Biochemist: A proline stands out at one end of this site on phosphoribosyl-ATP pyrophosphohydrolase, where a loop gives way to a long helix.

The target sequence is: MSDTLQNTAEWFRQASPTPSAQNLSTQMGVHFEEVREMILELTPRTPEADVILKAANAALENLQALLKRDATAIGVHPGDHKLFLDSLCDQIVTATGVGTFFGMDVPGAMAEVNASNWSKFVDGKPIRDPDTQKILKGPDYFKPDLTKYLPQ

The starting design, a 64-residue minibinder with two helices, is: SKDEETMAKIDKAYNTVQAKNGKALDAFENTDDPDEARRGIELAVELTEEFVAQGEQILEEARQ

Computed backbone of the complex, before any changes:
């Protein structure tokens, strides 16, 4: 079995082999953007829940924007790196737990997402827009289809 | 239902605030002027606080 987490880490090493402080801050912002996208998929069943979800989304939108723009505003003290790594691991564990409790095939879905991400590359290397430095979709790119990983 | 009416009011309040928030964050994210960037993120924080206050008021009124 391919180690999807290992392949994902390698994907990021290929994408940004010498990440700048701004690259790191932006990556944290993108991470919170994915959390916001999950929040937007939640359906509130009470007005209290509705306010809570919307307030969380708005606050995370501000955090995302700050992280993406200003690498000097937020950092991780070197003394806290072990705790920060533990937190990252717990996010992976709990995200997997959520999908598993929904009856979803999270490992299968992650393998497809990983394959899709690698399909952006040409010969295992990123192609970048010279103006924006954004990673472009190579000619063999395919969008992941997660339908078959949903519960029956 | 009463809950559906309350959530409709919350949705209207949120959409109004988020239209302004979108402009504030656009200024923050895209300007070359550091004073405009600072004002943009400050306004975005204020708008988030405004929505929370409006949401709390809407919830309190629904309890009456």
């Amino acid at each position: 079995m391919s180690d999807t987490l290992q392949n994902t880490a390698e994907w990021f090493r290929q994408a940004s082999p010498t990440p700048s402080a701004q690259n790191l801050s932006t990556q944290m912002g993108v991470h919170f953007e994915e959390v916001r996208e999950m929040i937007l998929e939640l359906t509130p069943r009470t007005p209290e829940a509705d306010v809570i979800l919307k307030a969380a989304n708005a606050a995370l939108e501000n955090l995302q924007a700050l992280l993406k723009r200003d690498a000097t505003a937020i950092g991780v003290h070197p003394g806290d790196h072990k705790l920060f790594l533990d937190s990252l691991c717990d996010q992976i564990v709990t995200a997997t737990g959520v999908g598993t409790f929904f009856g979803m095939d999270v490992p299968g879905a992650m393998a497809e997402v990983n394959a899709s991400n690698w399909s952006k590359f040409v010969d295992g290397k990123p192609i970048r827009d010279p103006d924006t430095q954004k990673i472009l979709k190579g000619p063999d790119y395919f969008k992941p289809d997660l339908t078959k990983y949903l519960p029956q | 239902s009463k809950d559906e009416e309350t959530m409709a009011k919350i949705d209207k309040a949120y959409n109004t605030v988020q239209a302004k928030n979108g402009k504030a964050l656009d200024a923050f994210e895209n300007t070359d002027d550091p004073d405009e960037a600072r004002r943009g993120i400050e306004l975005a924080v204020e708008l988030t606080e405004e929505f929370v206050a409006q949401g709390e008021q809407i919830l309190e009124e629904a309890r009456q």

How are edits judged?

Structural biologist: Every structure and every verdict on binding comes from computation, not measurement. Each trial is compared with the template, the best design up to that point.

Biochemist: Trial 1 makes D3E and E29I in the binder. What happens?

Structural biologist: Predicted binding is greatly reduced. In the template, binder Asp3 rests on target Pro47, while binder Glu29 touches target Ala65 and has a backbone hydrogen bond with Arg69. The variant cannot be placed reliably, so neither edit can be singled out.

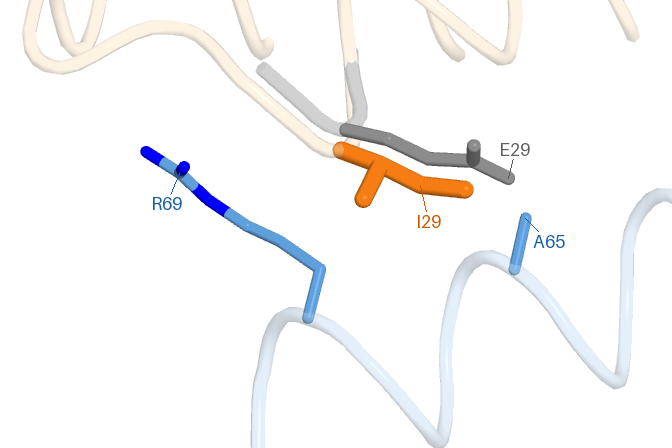
E29I, with the old side chain in gray, the new one in orange, and target Ala65 and Arg69 in blue. Here and below, any dashes link polar atoms that lie close in one sampled model; some don't hold up in repeat predictions, and the text doesn't count them.

Biochemist: What about I10D with R63A in trial 2?

Structural biologist: The pair is predicted to destabilize the complex severely, leaving no dependable bound arrangement. Binder Ile10 nestles among target Pro47, Asp50, Val51 and Lys54, whereas binder Arg63 only grazes target Glu48. I suspect the cost of burying a carboxylate beside Asp50, though the edits are not separated.

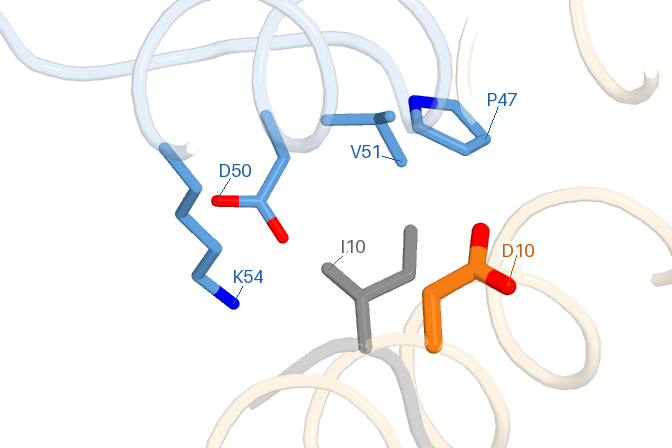
I10D beside target Pro47, Asp50, Val51 and Lys54.

Biochemist: And trial 3, E29K alone?

Structural biologist: Predicted affinity is lower. The lysine keeps the backbone hydrogen bond with target Arg69 but no longer lies against Ala65. A positive charge near that arginine may be unwelcome.

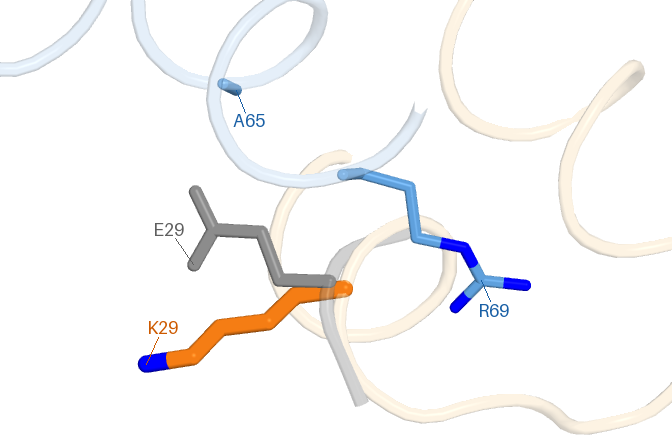
E29K with target Ala65 and Arg69.

Biochemist: Trial 4 puts A44T in the second helix.

Structural biologist: That is predicted to weaken binding sharply. Threonine retains alanine's backbone hydrogen bond with target Asn62 and also presses against that residue. However, binder Phe28 loses target Ala65, and binder Thr48 loses target Ala58. The branched side chain may wedge the helices apart.

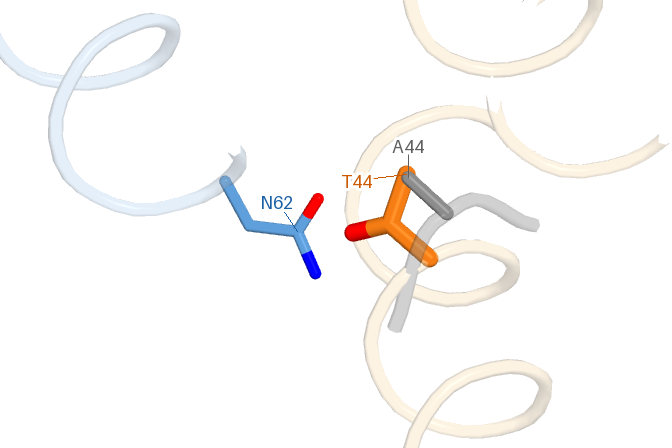
A44T next to target Asn62.

Biochemist: How does L25F fare in trial 5?

Structural biologist: It is less likely to bind, by the model. Leu25, on the binder's first helix, covers target Glu61 and Ala65. Phenylalanine reaches Asn62 too, but the backbone hydrogen bond between binder Glu29 and target Arg69 disappears. Perhaps accommodating the ring shifts its neighbors.

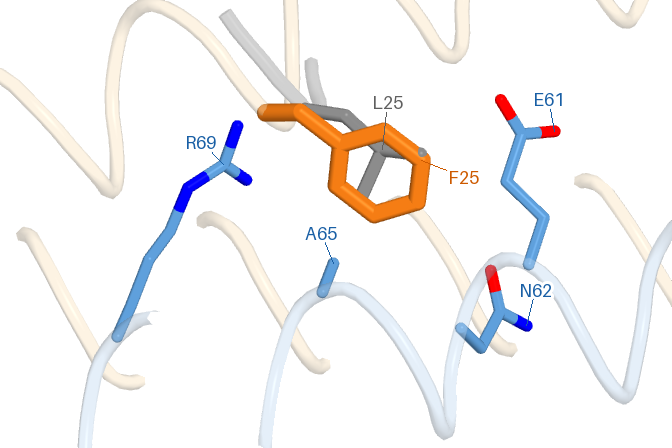
L25F with target Glu61, Asn62, Ala65 and Arg69.

Biochemist: Trial 6 is D3W, near the binder's amino terminus.

Structural biologist: Predicted binding is reduced. Tryptophan sits on target Pro47 just as aspartate does, finding no new partner for its large ring. The contacts do not explain the decline.

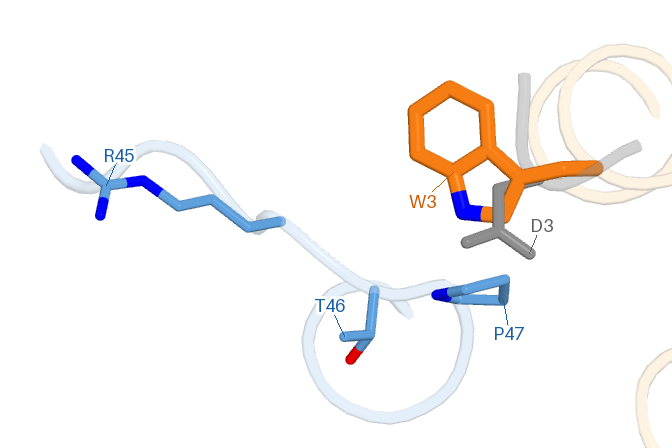
D3W near target Arg45, Thr46 and Pro47.

Biochemist: What does F51Y do in trial 7?

Structural biologist: Predicted affinity is far lower. From the binder's second helix, Phe51 fits against target Val51, Lys54 and Ala55. Tyrosine loses Val51 and gains no hydrogen bond to the target. A hydroxyl is costly to remove from water without a partner, which may be the trouble here.

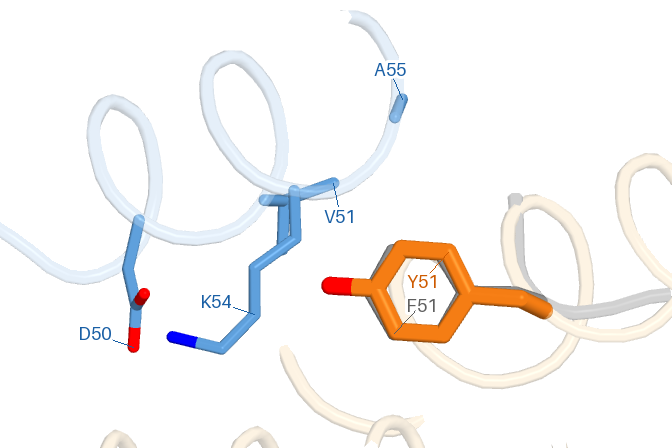
F51Y facing target Asp50, Val51, Lys54 and Ala55.

Biochemist: And F28I in trial 8?

Structural biologist: It is predicted to destabilize the complex. Binder Phe28, late in the first helix, spans target Ala65, Leu66 and Arg69. Isoleucine gives up Leu66 and adds a backbone hydrogen bond with Arg69. Elsewhere, binder Arg63 gains a salt bridge to target Glu48, but binder Glu29 loses its bond with Arg69 and binder Thr48 leaves target Ala58. Branching close to the backbone may disturb how the helix sits.

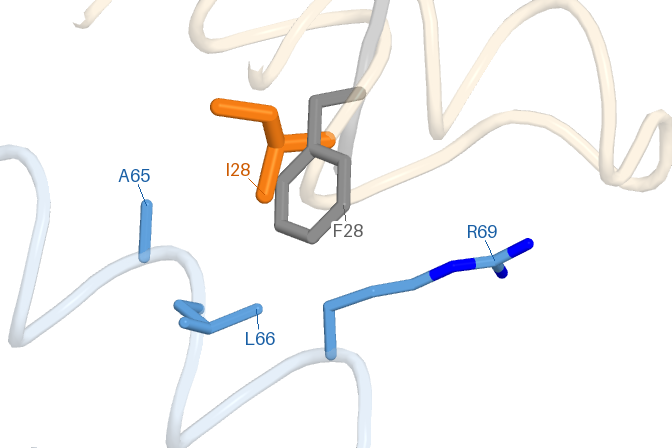
F28I against target Ala65, Leu66 and Arg69.

Biochemist: Trial 9 introduces M7K in the first helix.

Structural biologist: This variant is much less likely to bind, by the model, and its placement is uncertain. Binder Met7 lies over target Thr46, Pro47 and Asp50. Lysine could in principle pair with that aspartate, but this spot seems to prefer a nonpolar cover.

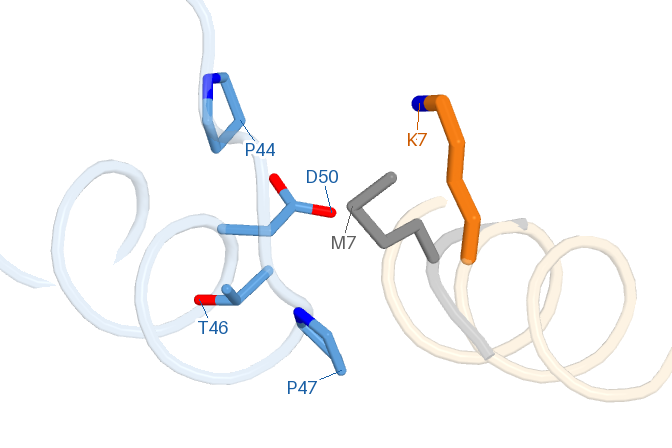
M7K near target Pro44, Thr46, Pro47 and Asp50.

Biochemist: What comes of Y14D plus F51L in trial 10?

Structural biologist: Together they are predicted to weaken binding greatly. Aspartate still touches target Lys54 but lacks the tyrosine's hydrogen bond to Asn57. Leucine also keeps Lys54, while losing Val51 and Ala55. The hydrogen bond from binder Gln18 to target Glu61 goes as well. Shrinking both aromatics probably leaves the middle of the interface underfilled, though their shares are unknown.

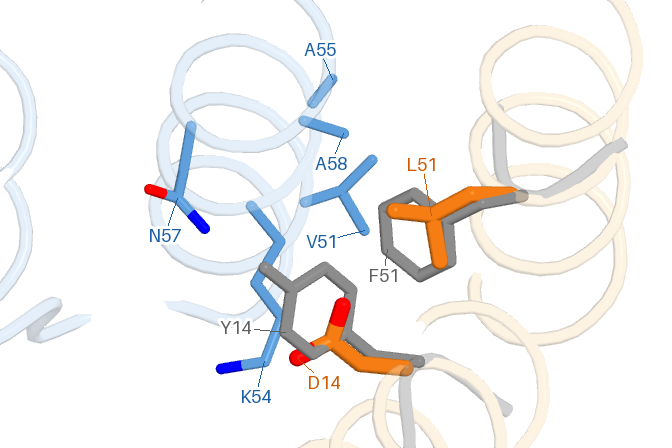
F51L and Y14D with target Val51, Lys54, Ala55, Asn57 and Ala58.

Biochemist: And M7F in trial 11?

Structural biologist: Predicted affinity is higher, and Phe7 enters the template. It meets the same target residues as methionine: Thr46, Pro47 and Asp50. The partners alone therefore don't explain the gain, but aromatic rings often stack well on proline, and phenylalanine has less flexibility to lose. A preference for nonpolar packing would also fit the lysine result.

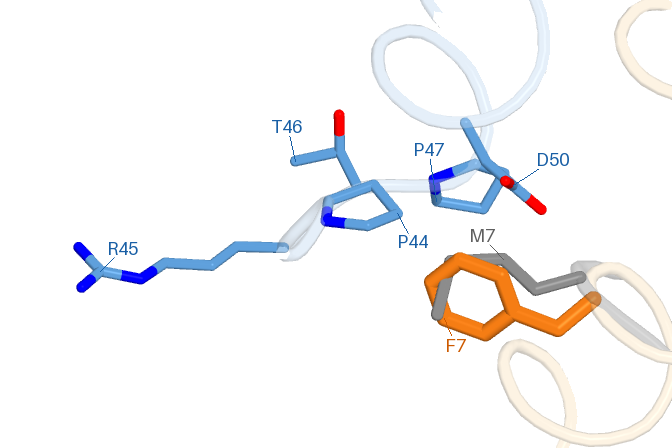
M7F beside target Pro44, Arg45, Thr46, Pro47 and Asp50.

Biochemist: Trial 12 combines Q18H and L59K.

Structural biologist: Predicted binding is drastically reduced, and no trustworthy complex emerges. In the template, binder Gln18 hydrogen-bonds to target Glu61, and binder Leu59 sits against target Pro47, Glu48 and Val51. Lysine may put charge into nonpolar packing, and histidine may miss the hydrogen bond. Either or both could be responsible.

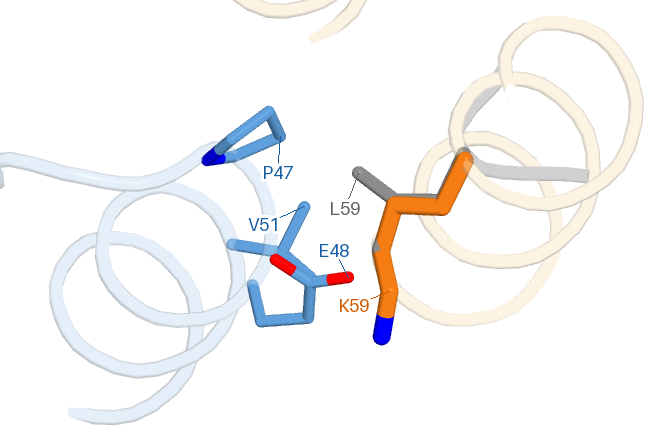
L59K with target Pro47, Glu48 and Val51.

Biochemist: What about trial 13, T31S, in the binder's loop?

Structural biologist: Predicted binding is essentially unchanged, so the template keeps threonine. Its backbone hydrogen bond with target Arg69 fades to a glancing contact with serine, suggesting that this bond contributes little.

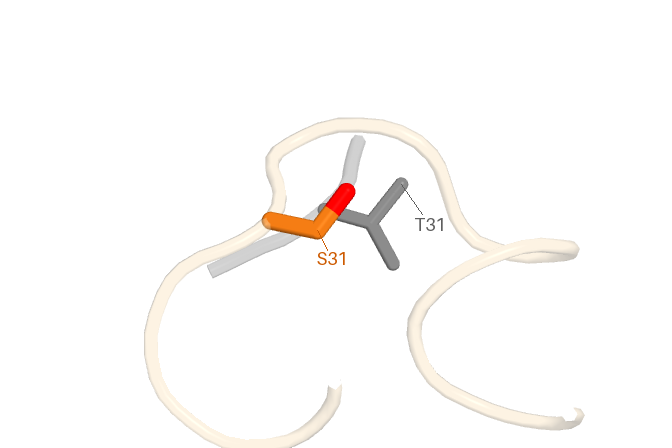
T31S, with no target residue near enough to be drawn.

Biochemist: Trial 14 pairs E29P with T31V.

Structural biologist: The combination is predicted to destabilize the complex. Both positions lose their backbone hydrogen bonds with target Arg69 and merely brush it. Proline lacks an amide hydrogen and could distort the end of the first helix, but valine may contribute too.

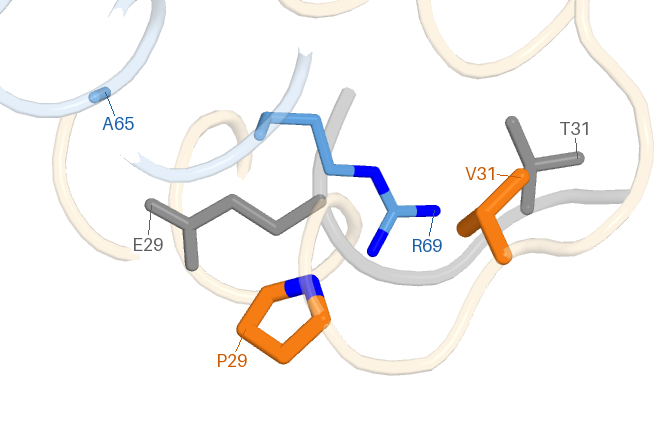
E29P and T31V near target Ala65 and Arg69.

Biochemist: How do N21M and P34E fare in trial 15?

Structural biologist: They are predicted to strengthen binding, and both join the template. Binder Asn21 only skims target Glu61 and Asn62, whereas methionine settles on Ala58. Binder Pro34, in the second helix, has no lasting target contact, but glutamate there forms a salt bridge with target Arg69. Backbone hydrogen bonds are lost between binder Glu29 and Arg69, and between binder Ala44 and Asn62. The gains apparently outweigh these losses, although neither edit can take sole credit.

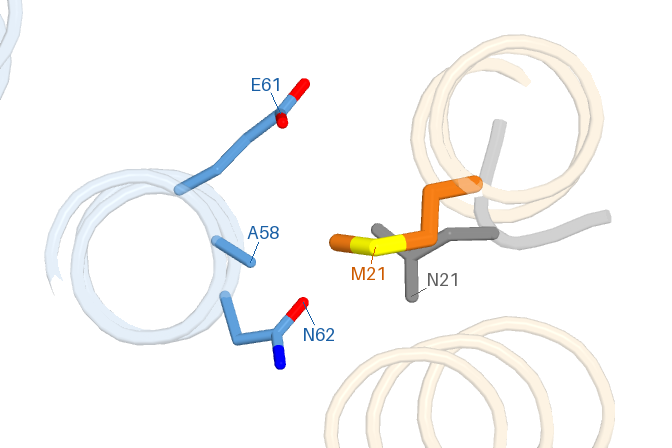
N21M facing target Ala58, Glu61 and Asn62.

Biochemist: Trial 16 changes that methionine with M21K.

Structural biologist: Predicted binding is improved, and Lys21 is carried forward. In place of methionine's packing on target Ala58, lysine hydrogen-bonds to that residue's backbone and to Asn62, and forms a salt bridge with Glu61. Binder Glu29 slips off target Ala65. The long side chain with its charged tip seems well matched to this cluster of oxygen atoms.

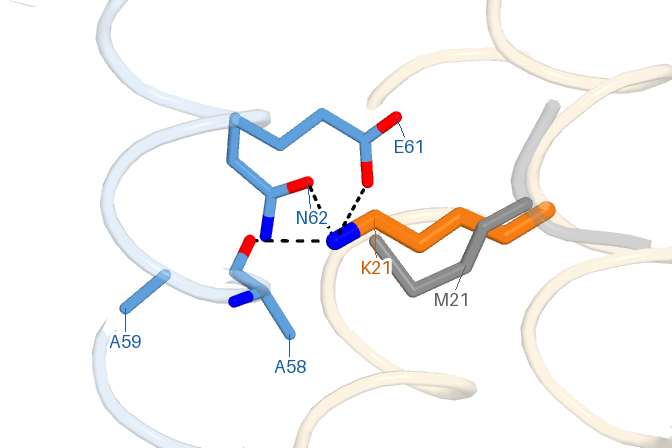
M21K with target Ala58, Ala59, Glu61 and Asn62.

Biochemist: And T48V with L59F in trial 17?

Structural biologist: Predicted affinity is much lower. Valine keeps threonine's contact with target Ala58 and adds Ala59, but has no hydroxyl and loses the hydrogen bond to Asn62. Phenylalanine retains leucine's contacts with target Glu48 and Val51 but leaves Pro47. Binder Asp3 also loses Pro47, and binder Ile10 loses target Asp50. The cause could be the missing bond, crowding by the ring, or both.

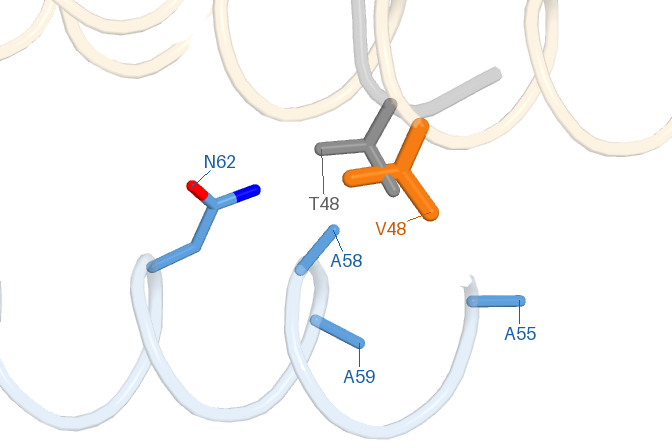
T48V beside target Ala55, Ala58, Ala59 and Asn62.

Biochemist: What does F28M give in trial 18?

Structural biologist: Predicted affinity is about the same, and the template retains Phe28. Methionine preserves the packing on target Ala65 and Arg69 and the backbone hydrogen bond with Arg69, but misses Leu66. Binder Lys21 gains packing against target Glu61. So losing Leu66 is unlikely to explain the isoleucine result by itself, and side-chain shape may matter more.

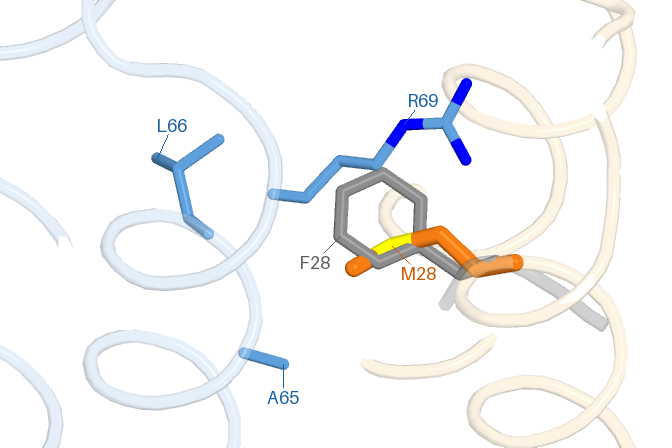
F28M against target Ala65, Leu66 and Arg69.

Biochemist: Trial 19 places G55F in the second helix.

Structural biologist: It is predicted to destabilize the complex badly, with no credible bound position. Binder Gly55 makes only faint contact with target Val51, but that need not mean spare room. It lies between binder Phe51 and Leu59 on the same helical face, where another ring probably clashes.

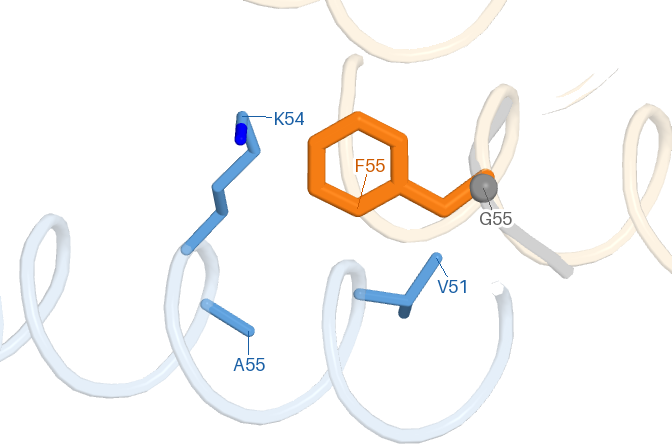
G55F near target Val51, Lys54 and Ala55.

Biochemist: Which design is best overall?

Structural biologist: The template from trial 16, whose predicted affinity is far higher than that of the starting design. Its net edits are M7F, N21K and P34E.

Its sequence is: SKDEETFAKIDKAYNTVQAKKGKALDAFENTDDEDEARRGIELAVELTEEFVAQGEQILEEARQ

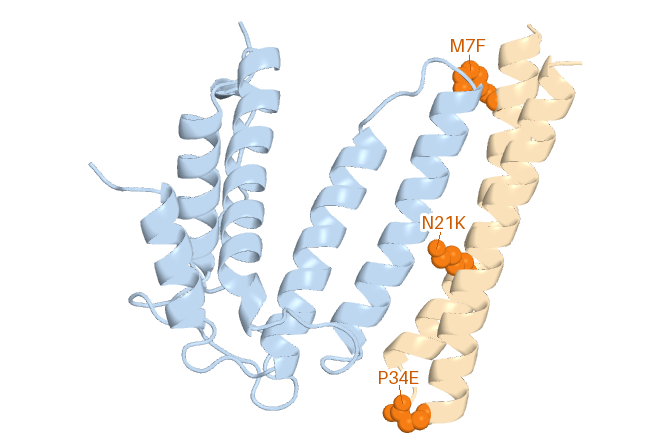
The whole final complex, with the target in pale blue, the binder in pale orange, and side chains that differ from the start as orange spheres.

Biochemist: So what does this target want from a binder?

Structural biologist: The predictions favor a closely fitted nonpolar surface around target Pro47 and Val51, supplied by binder Phe7, Ile10, Phe51 and Leu59. In the final complex, which is modelled with confidence, Phe7 also reaches target Pro44, and binder Asp11 pairs with target Lys54 despite lying near the like-charged Asp50.

Farther along, they favor matched polar partners: binder Tyr14 for target Asn57, Gln18 for target Glu61, Thr48 for target Asn62, Lys21 for both Glu61 and Asn62, and Glu34 for target Arg69. Among these, only Lys21 is supported by an edit made alone. Over target Ala65, they favor leucine at binder position 25 and phenylalanine or methionine at 28.

On the binder, they argue against lysine at 7 or 29, tyrosine at 51, isoleucine at 28, and added bulk at 3, 25, 44 or 55. Paired edits also caution against charge at 10 or 59 and against shrinking the central aromatics. Charge appears most useful where it reaches a complementary partner and leaves the nonpolar packing intact.